# An antibody Fv against an actinomycete ABM domain protein

The target is an ABM domain-containing protein from Actinomycetota, and the sequence used may be a single domain of it. The binder is an antibody Fv, numbered sequentially along each chain rather than by an antibody convention.

Target sequence: MIIRVTDTAIDPEDLERCTRMLKDHITPALASLSGSRGIEIHVRVDESHGDLVEVAVVSRWDHRDAMELAVRSDEYTDAMAELRPLFQQAPIVRIFELVD

Starting design: VH: DVQLQESGPSLVKPSQTLSLTCSVTGDPSTFKPWSWIRKFPGNRLEYMGFVRKSGSAEYNPSLKSRISITRDTSKNQYYLDLNSVTTEDTATYYCANWELDYWGQGTLVTVSA VL: DIVLTQSPATLSVTPGNSVSLSCRASQSVDAYVHWYQQKSHESPRLLIKYTKKLESGIPSRFSGSGSGTDFTLSINSVETEDFGMYFCQQDLYGPITFGGGTKLEIK

Predicted complex (target, then binder):
């Protein structure tokens, strides 16, 4: 099981727009592909210093190849291109293997 | 339309601080980070860093303690300060938006004794 | 830092011929490669976002392909206005980095 976490920060006034775009475009783009095992959108709720809100997309995959096909899809990259102007920092991407 | 114009001295002496201003018109950029990029002789581009709406900034680690990027929201201006310059800081300096699809015209800064 | 290596450094072409410019990343950057053109005395101009997405107003003779670590900018039937510098750029991992450039010049 491969887990991909994509984390960034956004302006609070863009939060509702950002989460709507993630739900409407990113979640379906990742969920519809073979090997997809769940997609979650996380909004950080513990307070950090500063005015920004951290948002993450956590996705689960059977294999790394399935994950790579998904993040290269037109649906995903079109949605990311529309979201990019909302980012207040470069995304941090981490890829994990689940240990059970 | 968004227009960006860099301004500042074209000649700076070694060990001094290079200070540049980016003036932005045609777009209220309060929601987007603004970036500084430089192009060295020989066509190498270096992303220097950006400043957020909040005034916090992130910098290329290569410039670490020498760089400061700030903003004045009331003037719609963005500032670059680069301390302790050497001749290796000679470059054309650009400001740009976060998406890097709007660039200023660039200003050549020569560092020379 | 992610190193982007562009090749060749200089590419000489007769107008009307087609060319391909290479950009290699030191580790996978997924599809997060963007291509810029810079002509003499001008600022960089964005041509392609996300490997293959052509920007508005860019001629259709430009196209991009690749993924992971290997990326290509293709120009079908080069025109005289296409000569200049071409840079790739990645923004998946900070800091944002650029390739060293390919100079496209008349043969």
């Amino acid at each position: 099981m491969i887990i991909r976490v994509t984390d960034t920060a956004i302006d609070p006034e863009d939060l509702e727009r950002c989460t709507r775009m993630l739900k409407d475009h990113i979640t379906p783009a990742l969920a519809s592909l073979s090997g997809s095992r769940g997609i979650e959108i996380h909004v950080r709720v513990d307070e950090s210093h500063g005015d920004l809100v951290e948002v993450a997309v956590v996705s689960r995959w059977d294999h790394r190849d399935a994950m790579e096909l998904a993040v290269r899809s037109d649906e995903y990259t079109d949605a990311m291109a529309e979201l990019r102007p909302l980012f207040q920092q470069a995304p941090i991407v981490r890829i994990f293997e689940l240990v059970d | 339309d968004v227009q960006l114009q860099e301004s500042g001295p074209s000649l700076v002496k070694p060990s001094q601080t290079l200070s540049l201003t980016c003036s932005v018109t045609g777009d209220p950029s309060t929601f987007k980070p603004w970036s500084w990029i430089r192009k060295f002789p020989g066509n190498r581009l270096e992303y220097m860093g950006f400043v957020r709406k909040s005034g916090s900034a992130e910098y290329n680690p290569s410039l670490k303690s020498r760089i400061s990027i700030t903003r004045d929201t009331s003037k719609n201006q963005y500032y670059l300060d680069l301390n302790s310059v050497t001749t290796e800081d000679t470059a054309t300096y650009y400001c740009a938006n976060w998406e890097l699809d709007y660039w200023g015209q660039g200003t050549l800064v020569t560092v020379s004794a | 830092d992610i190193v982007l290596t562009q090749s060749p450094a200089t590419l000489s072409v007769t107008p009307g011929n087609s060319v391909s410019l290479s950009c290699r990343a030191s580790q996978s950057v997924d599809a997060y490669v963007h291509w810029y053109q810079q002509k003499s005395h001008e600022s960089p101009r964005l041509l392609i976002k996300y490997t293959k997405k052509l920007e508005s107003g860019i001629p259709s003779r430009f196209s991009g392909s690749g993924s992971g670590t290997d990326f290509t900018l293709s120009i079908n039937s080069v025109e005289t206005e296409d000569f200049g510098m071409y840079f790739c750029q990645q923004d998946l991992y900070g800091p944002i980095t650029f390739g060293g450039g390919t100079k496209l010049e008349i043969k």

The site on the target spans a helical stretch from E68 to L86, the loop from F87 to P91, and strand residues R4, V93 and I95, with D11, E13 and L52 also contributing. All structures and effects on binding described here come from prediction, and none from laboratory measurement.

Each trial alters the parent sequence, meaning the best design so far, and is compared with it.

## The light chain along the helix and strand

Trial 1. The predicted affinity conferred by light-chain K52L trails that of the parent sequence by a wide margin. In the parent, this CDR-L2 lysine forms a salt bridge with target D74, while the variant has no reliably modelled pose. Leucine cannot pair with a carboxylate, which suggests that the acidic side of the helix needs a charged partner.

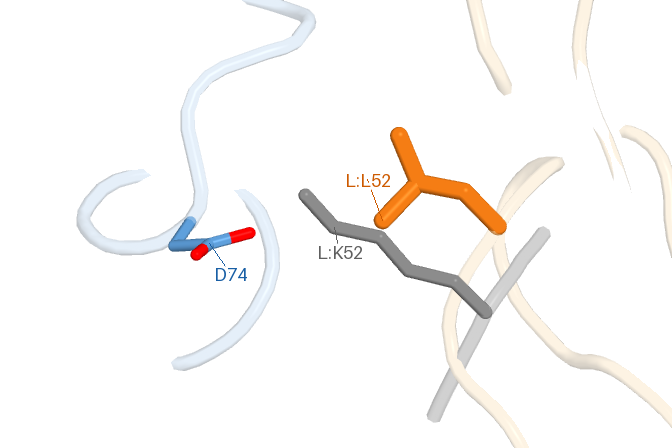
Light-chain K52L near target D74, with the old side chain in gray, the new one in orange and the target in blue. Throughout, dashed lines are the polar contacts of just the one model drawn; only those that persist from model to model count as bonds in the text.

Trial 2. As a result of light-chain Y93I, predicted affinity toward the target is lost. The CDR-L3 tyrosine only grazes target V93, yet with isoleucine the Fv cannot be placed with confidence. So faint a contact does not explain the loss, and the starting design remains the parent.

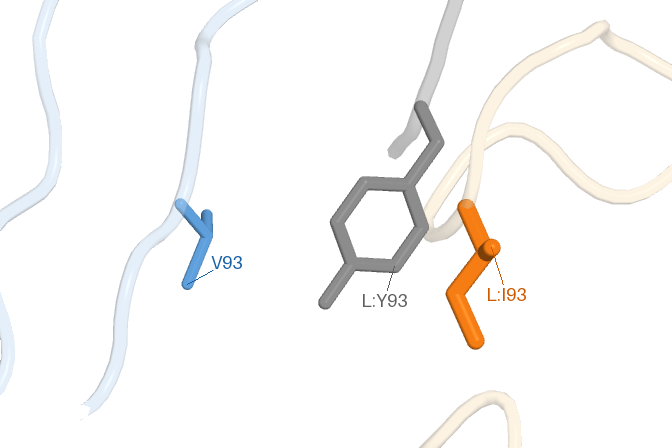
Light-chain Y93I beside target V93.

## The heavy chain at the target loop

Trial 3. Of the parent sequence and the heavy-chain F31L/W98Y variant, the better predicted binder is the parent, by far. F31 in CDR-H1 merely brushes target Q88. W98 in CDR-H3 hydrogen bonds to the backbone of target R84 and F87 and lies against Q89 and A90. The variant yields no dependable pose. Losing the broad indole ring is the likelier cause, but the trial does not separate the substitutions.

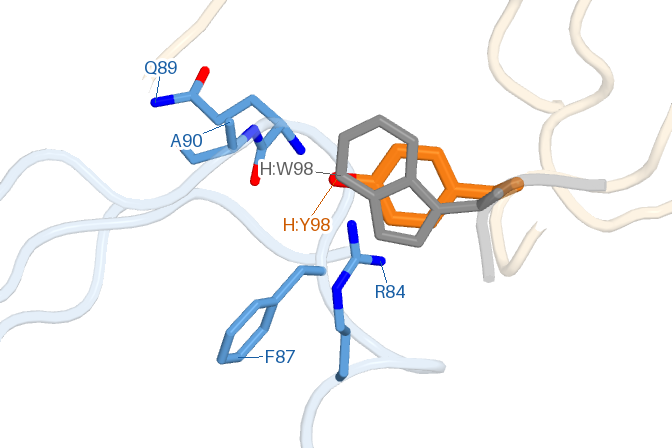
Heavy-chain W98Y with target R84, F87, Q89 and A90.

Trial 4. The predicted affinity conferred by heavy-chain F31S/P33K exceeds that of the parent sequence. In CDR-H1, S31 gives up the phenylalanine's faint touch on target Q88. K33 retains the proline's packing against Q88 and adds hydrogen bonds to the backbone of target P85 and F87. A lysine amine suits the carbonyls left exposed where a helix ends, although neither substitution can be credited alone.

Elsewhere, light-chain Y32 comes to rest on target M80. Heavy-chain F50 leaves target Q89, and heavy-chain W98 loses its hydrogen bond to target R84 and its packing on A90. Both substitutions enter the parent sequence.

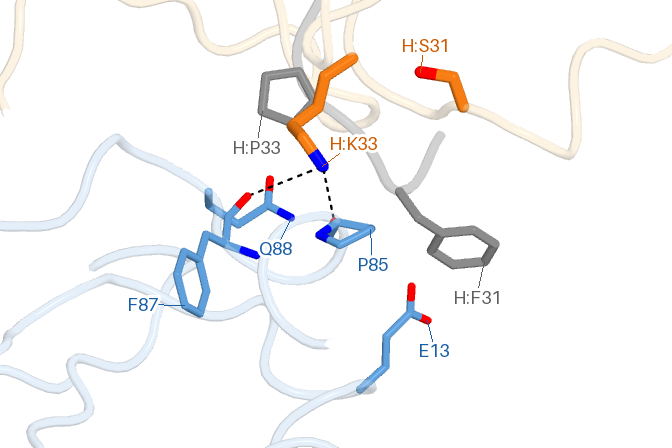
Heavy-chain F31S/P33K with target E13, P85, F87 and Q88.

Trial 5. As a result of heavy-chain R52K, much predicted affinity is lost. The CDR-H2 arginine lies against target L52 and Q88 and hydrogen bonds to the Q88 backbone. With lysine, no convincing complex is modelled. The charge is unchanged, so a positive side chain is evidently not sufficient here.

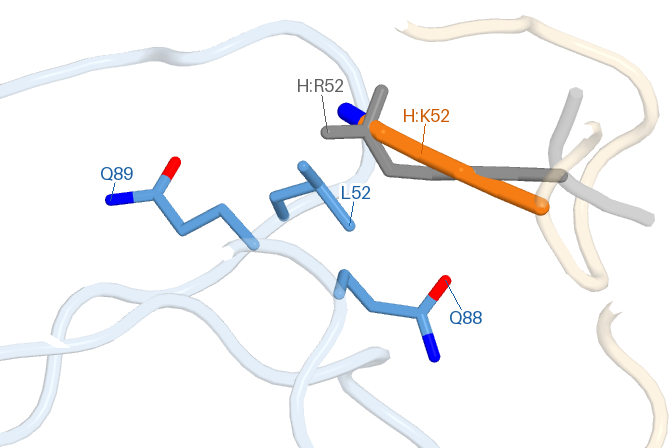
Heavy-chain R52K with target L52, Q88 and Q89.

## CDR-L3 and CDR-H1 around the loop and strand

Trial 6. Between the parent sequence and the light-chain L92D variant, the parent is predicted to bind much better. The CDR-L3 leucine packs against target V93, whereas aspartate only skims target P91. Heavy-chain K33 and W98 gain packing on target F87 and A90 respectively, and light-chain K53 gains a salt bridge to target D74, but these do not compensate. A carboxylate is probably costly beside this nonpolar patch.

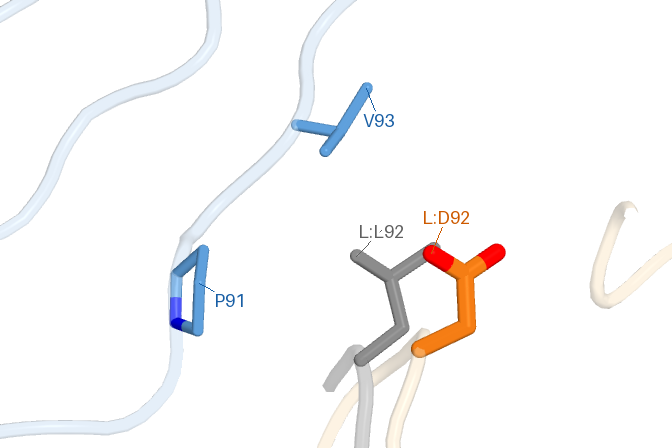
Light-chain L92D with target P91 and V93.

Trial 7. The affinity predicted for heavy-chain K33T falls far below that of the parent sequence. The lysine's hydrogen bonds to the target P85 and F87 backbone and its packing on Q88 give way to an uncertain pose. Threonine can donate a hydrogen bond but is probably too short to reach those carbonyls. This supports a role for K33 in the current parent.

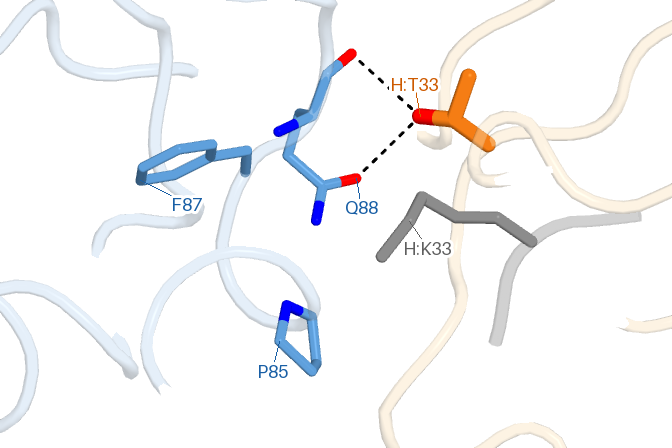
Heavy-chain K33T with target P85, F87 and Q88.

Trial 8. As a result of light-chain Y93I, now made in the parent carrying heavy-chain F31S/P33K, predicted affinity drops sharply. Here the tyrosine packs fully against target V93, and isoleucine again leaves the pose unresolved. The losses in both backgrounds suggest that the ring's reach or shape supplies something that a branched aliphatic side chain cannot.

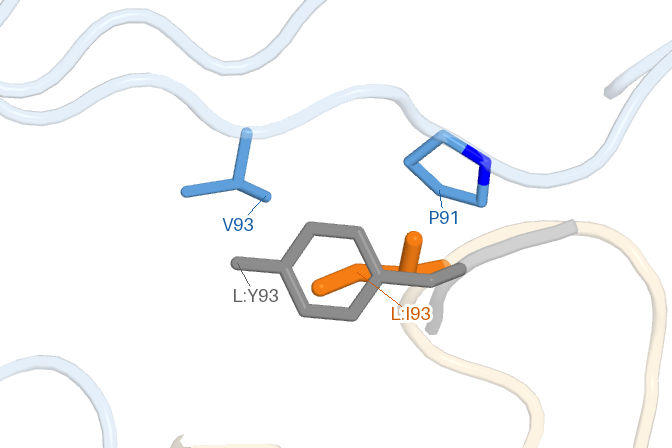
Light-chain Y93I with target P91 and V93.

Trial 9. Of the parent sequence and the light-chain G94Y variant, the parent is by far the better predicted binder. This CDR-L3 glycine makes only glancing contact with target A90, and the tyrosine variant has no credible placement. The ring may crowd the target loop, or CDR-L3 may need a backbone conformation that favors glycine.

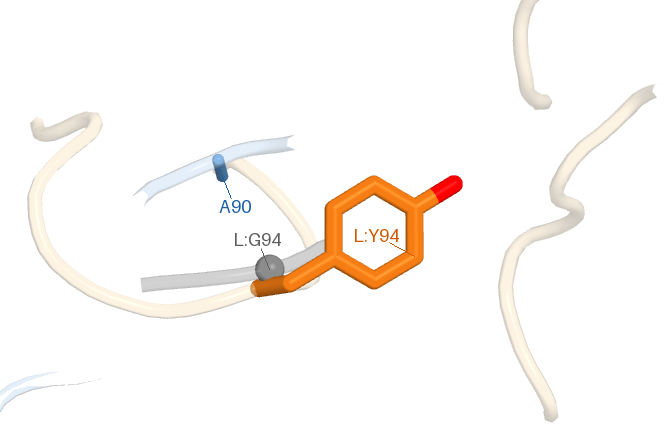
Light-chain G94Y beside target A90.

## CDR-H2 beside target Q88

Trial 10. The computed affinity conferred by heavy-chain R52P exceeds that of the parent sequence. Proline keeps the packing on target Q88 but gives up the arginine's contact with target L52 and its hydrogen bond to the Q88 backbone. Neighboring heavy-chain K53 now makes a backbone hydrogen bond with target Q88, while heavy-chain K33 packs on target F87 and heavy-chain F50 returns to target Q89. Heavy-chain W98 releases target Q89, light-chain Y32 releases target M80, and light-chain D91 loses a backbone hydrogen bond with target R84.

Proline may hold CDR-H2 in a shape that fits the target loop. On that reading, lysine in trial 5 offers neither this rigidity nor arginine's flat, hydrogen-bonding guanidinium group. R52P is carried forward.

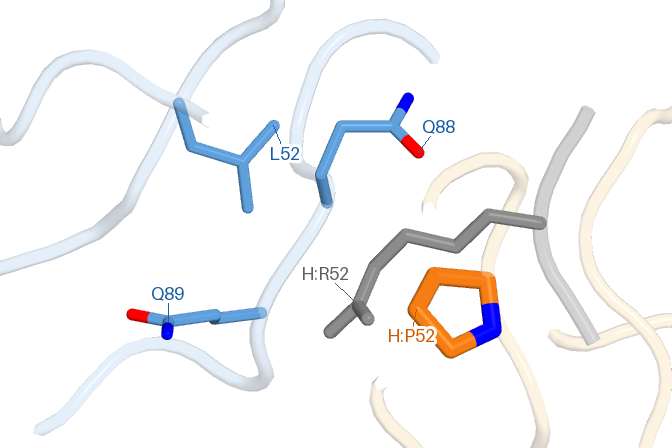
Heavy-chain R52P with target L52, Q88 and Q89.

## CDR-L1 and CDR-L2 on the helix

Trial 11. As a result of light-chain D30N/K53R, a large amount of predicted affinity is lost. In the parent, D30 of CDR-L1 forms salt bridges with target R4 and R72 and lies against V71 and R72. K53 of CDR-L2 pairs with target D78, and both packs on and hydrogen bonds to T77. The variant settles into no trustworthy pose. Asparagine removes the charge facing the arginines, and arginine changes the geometry at position 53, so either could be responsible.

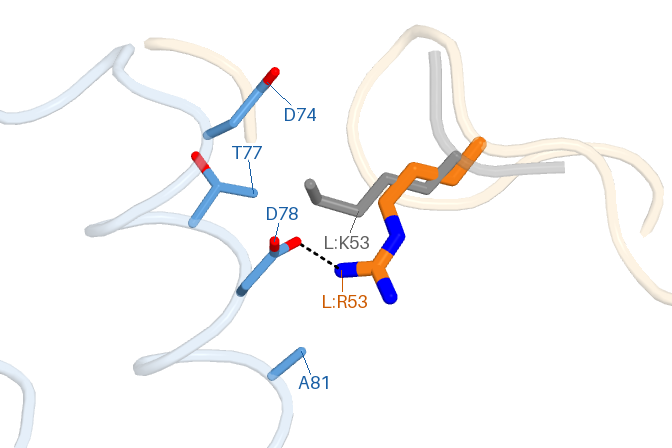
Light-chain K53R with target D74, T77, D78 and A81.

Trial 12. Of the parent sequence and the light-chain Y32V variant, the better predicted binder is the variant. The CDR-L1 tyrosine sits at the very edge of contact with target Y76, M80 and R84, and valine has no consistent contact with the target. No new interaction accounts for the gain. Removing a bulky, little-used ring may let the surrounding loops seat more easily. Y32V joins the parent sequence.

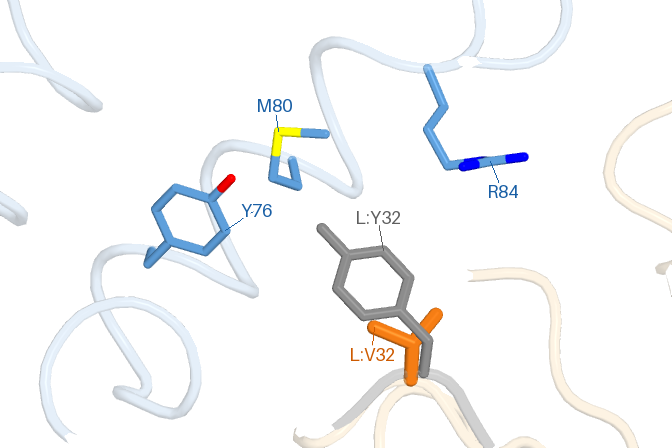
Light-chain Y32V with target Y76, M80 and R84.

## Heavy-chain contacts around target A90

Trial 13. The predicted affinity conferred by heavy-chain W98V is far below that of the parent sequence. Tryptophan spreads across target R84, F87, A90 and P91, whereas valine scarcely reaches R84 and F87. Heavy-chain K53 also loses its backbone hydrogen bond with target Q88. New packing of heavy-chain F50 on target Q88 and light-chain Y50 on target M80 does not make up the difference. The position appears to need a large ring surface, consistent with trial 3.

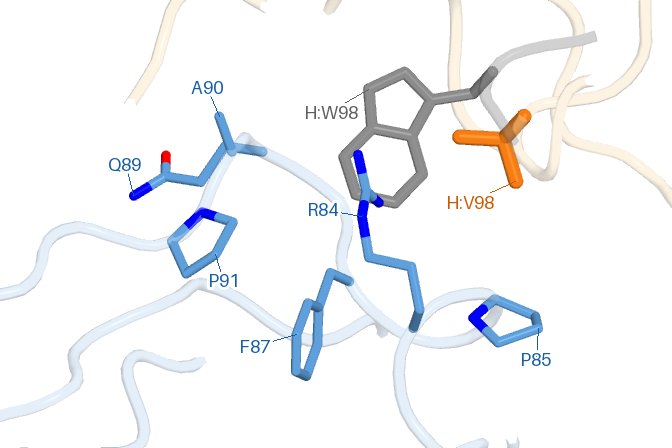
Heavy-chain W98V with target R84, F87, A90 and P91.

Trial 14. With heavy-chain E58A, predicted affinity toward the target falls steeply. The CDR-H2 glutamate rests on target Q89 and hydrogen bonds to the A90 backbone, while alanine makes no lasting contact. Heavy-chain W98 trades its packing on target P91 for Q89 and a hydrogen bond to the R84 backbone, and heavy-chain F50 picks up target Q88. The glutamate probably secures this end of the loop by accepting a hydrogen bond from a backbone amide, which a methyl group cannot do.

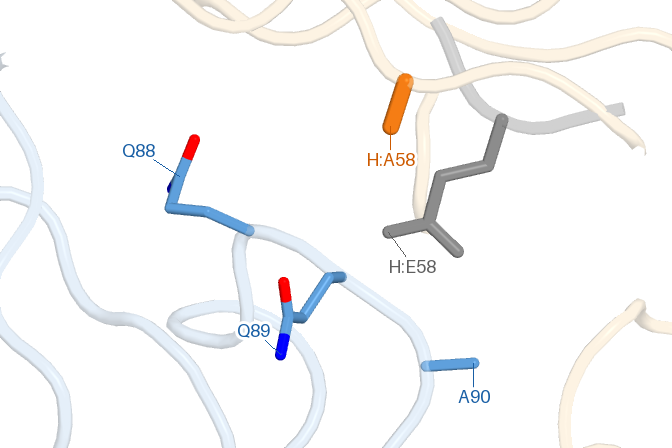
Heavy-chain E58A with target Q88, Q89 and A90.

## CDR-L2 against the helix face

Trial 15. Between the parent sequence and the light-chain Y50L variant, the predictions strongly favor the parent. Tyrosine covers target T77 and A81, but leucine retains only A81, and light-chain A31 loses its packing on target R72. A flat ring seems better suited to spanning these small side chains on successive helical turns. The parent sequence stays unchanged.

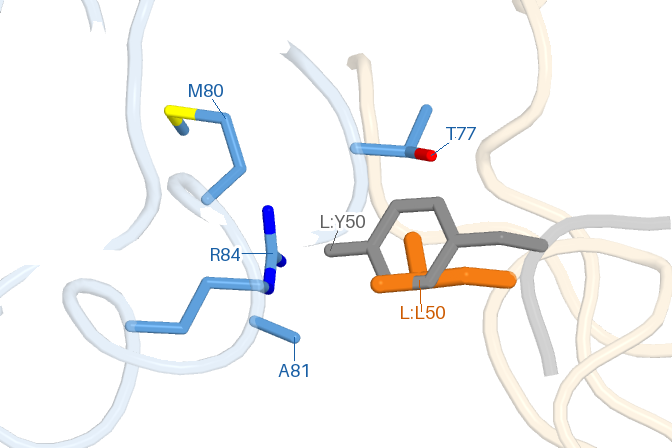
Light-chain Y50L with target T77, M80, A81 and R84.

## The resulting design

The best design overall comes from trial 12 and carries heavy-chain F31S/P33K/R52P and light-chain Y32V. It is predicted to bind far better than the starting design, and its interface is modelled with confidence.

Final design: VH: DVQLQESGPSLVKPSQTLSLTCSVTGDPSTSKKWSWIRKFPGNRLEYMGFVPKSGSAEYNPSLKSRISITRDTSKNQYYLDLNSVTTEDTATYYCANWELDYWGQGTLVTVSA VL: DIVLTQSPATLSVTPGNSVSLSCRASQSVDAVVHWYQQKSHESPRLLIKYTKKLESGIPSRFSGSGSGTDFTLSINSVETEDFGMYFCQQDLYGPITFGGGTKLEIK

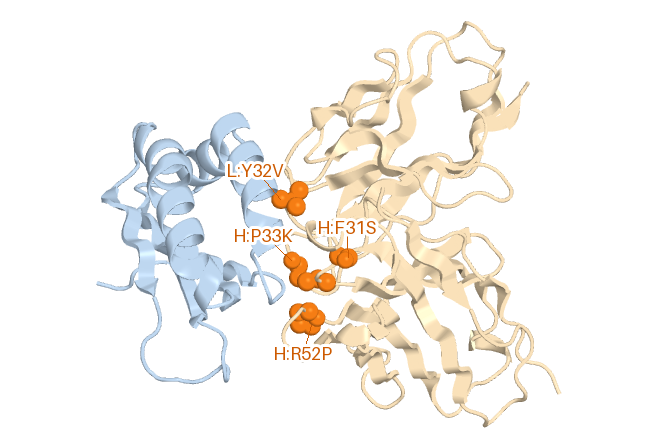
The whole final complex, with the target in pale blue, the binder in pale orange and side chains that differ from the start as orange spheres.

## What this target wants from a binder

Along target residues 84 to 91, the predictions favor backbone recognition combined with broad packing. That means a long donor such as lysine at heavy-chain 33, an acceptor such as glutamate at heavy-chain 58, and tryptophan at heavy-chain 98. At heavy-chain 52, proline is preferred to arginine, and lysine fares poorly.

The modelled interface also pairs complementary charges. Light-chain K52 and K53 face target D74 and D78, light-chain D30 faces target R4 and R72, light-chain D91 faces target R84, and heavy-chain K53 faces target D11 and E13. Of these binder positions, only light-chain K52 is tested alone.

The predictions favor tyrosine at light-chain 50, over target T77 and A81, and at light-chain 93, against target V93. They disfavor aliphatic replacements for these rings or for heavy-chain W98, a negative charge at light-chain 92, and bulk at light-chain 94. At light-chain 32, where the ring makes little contact, they favor the smaller valine.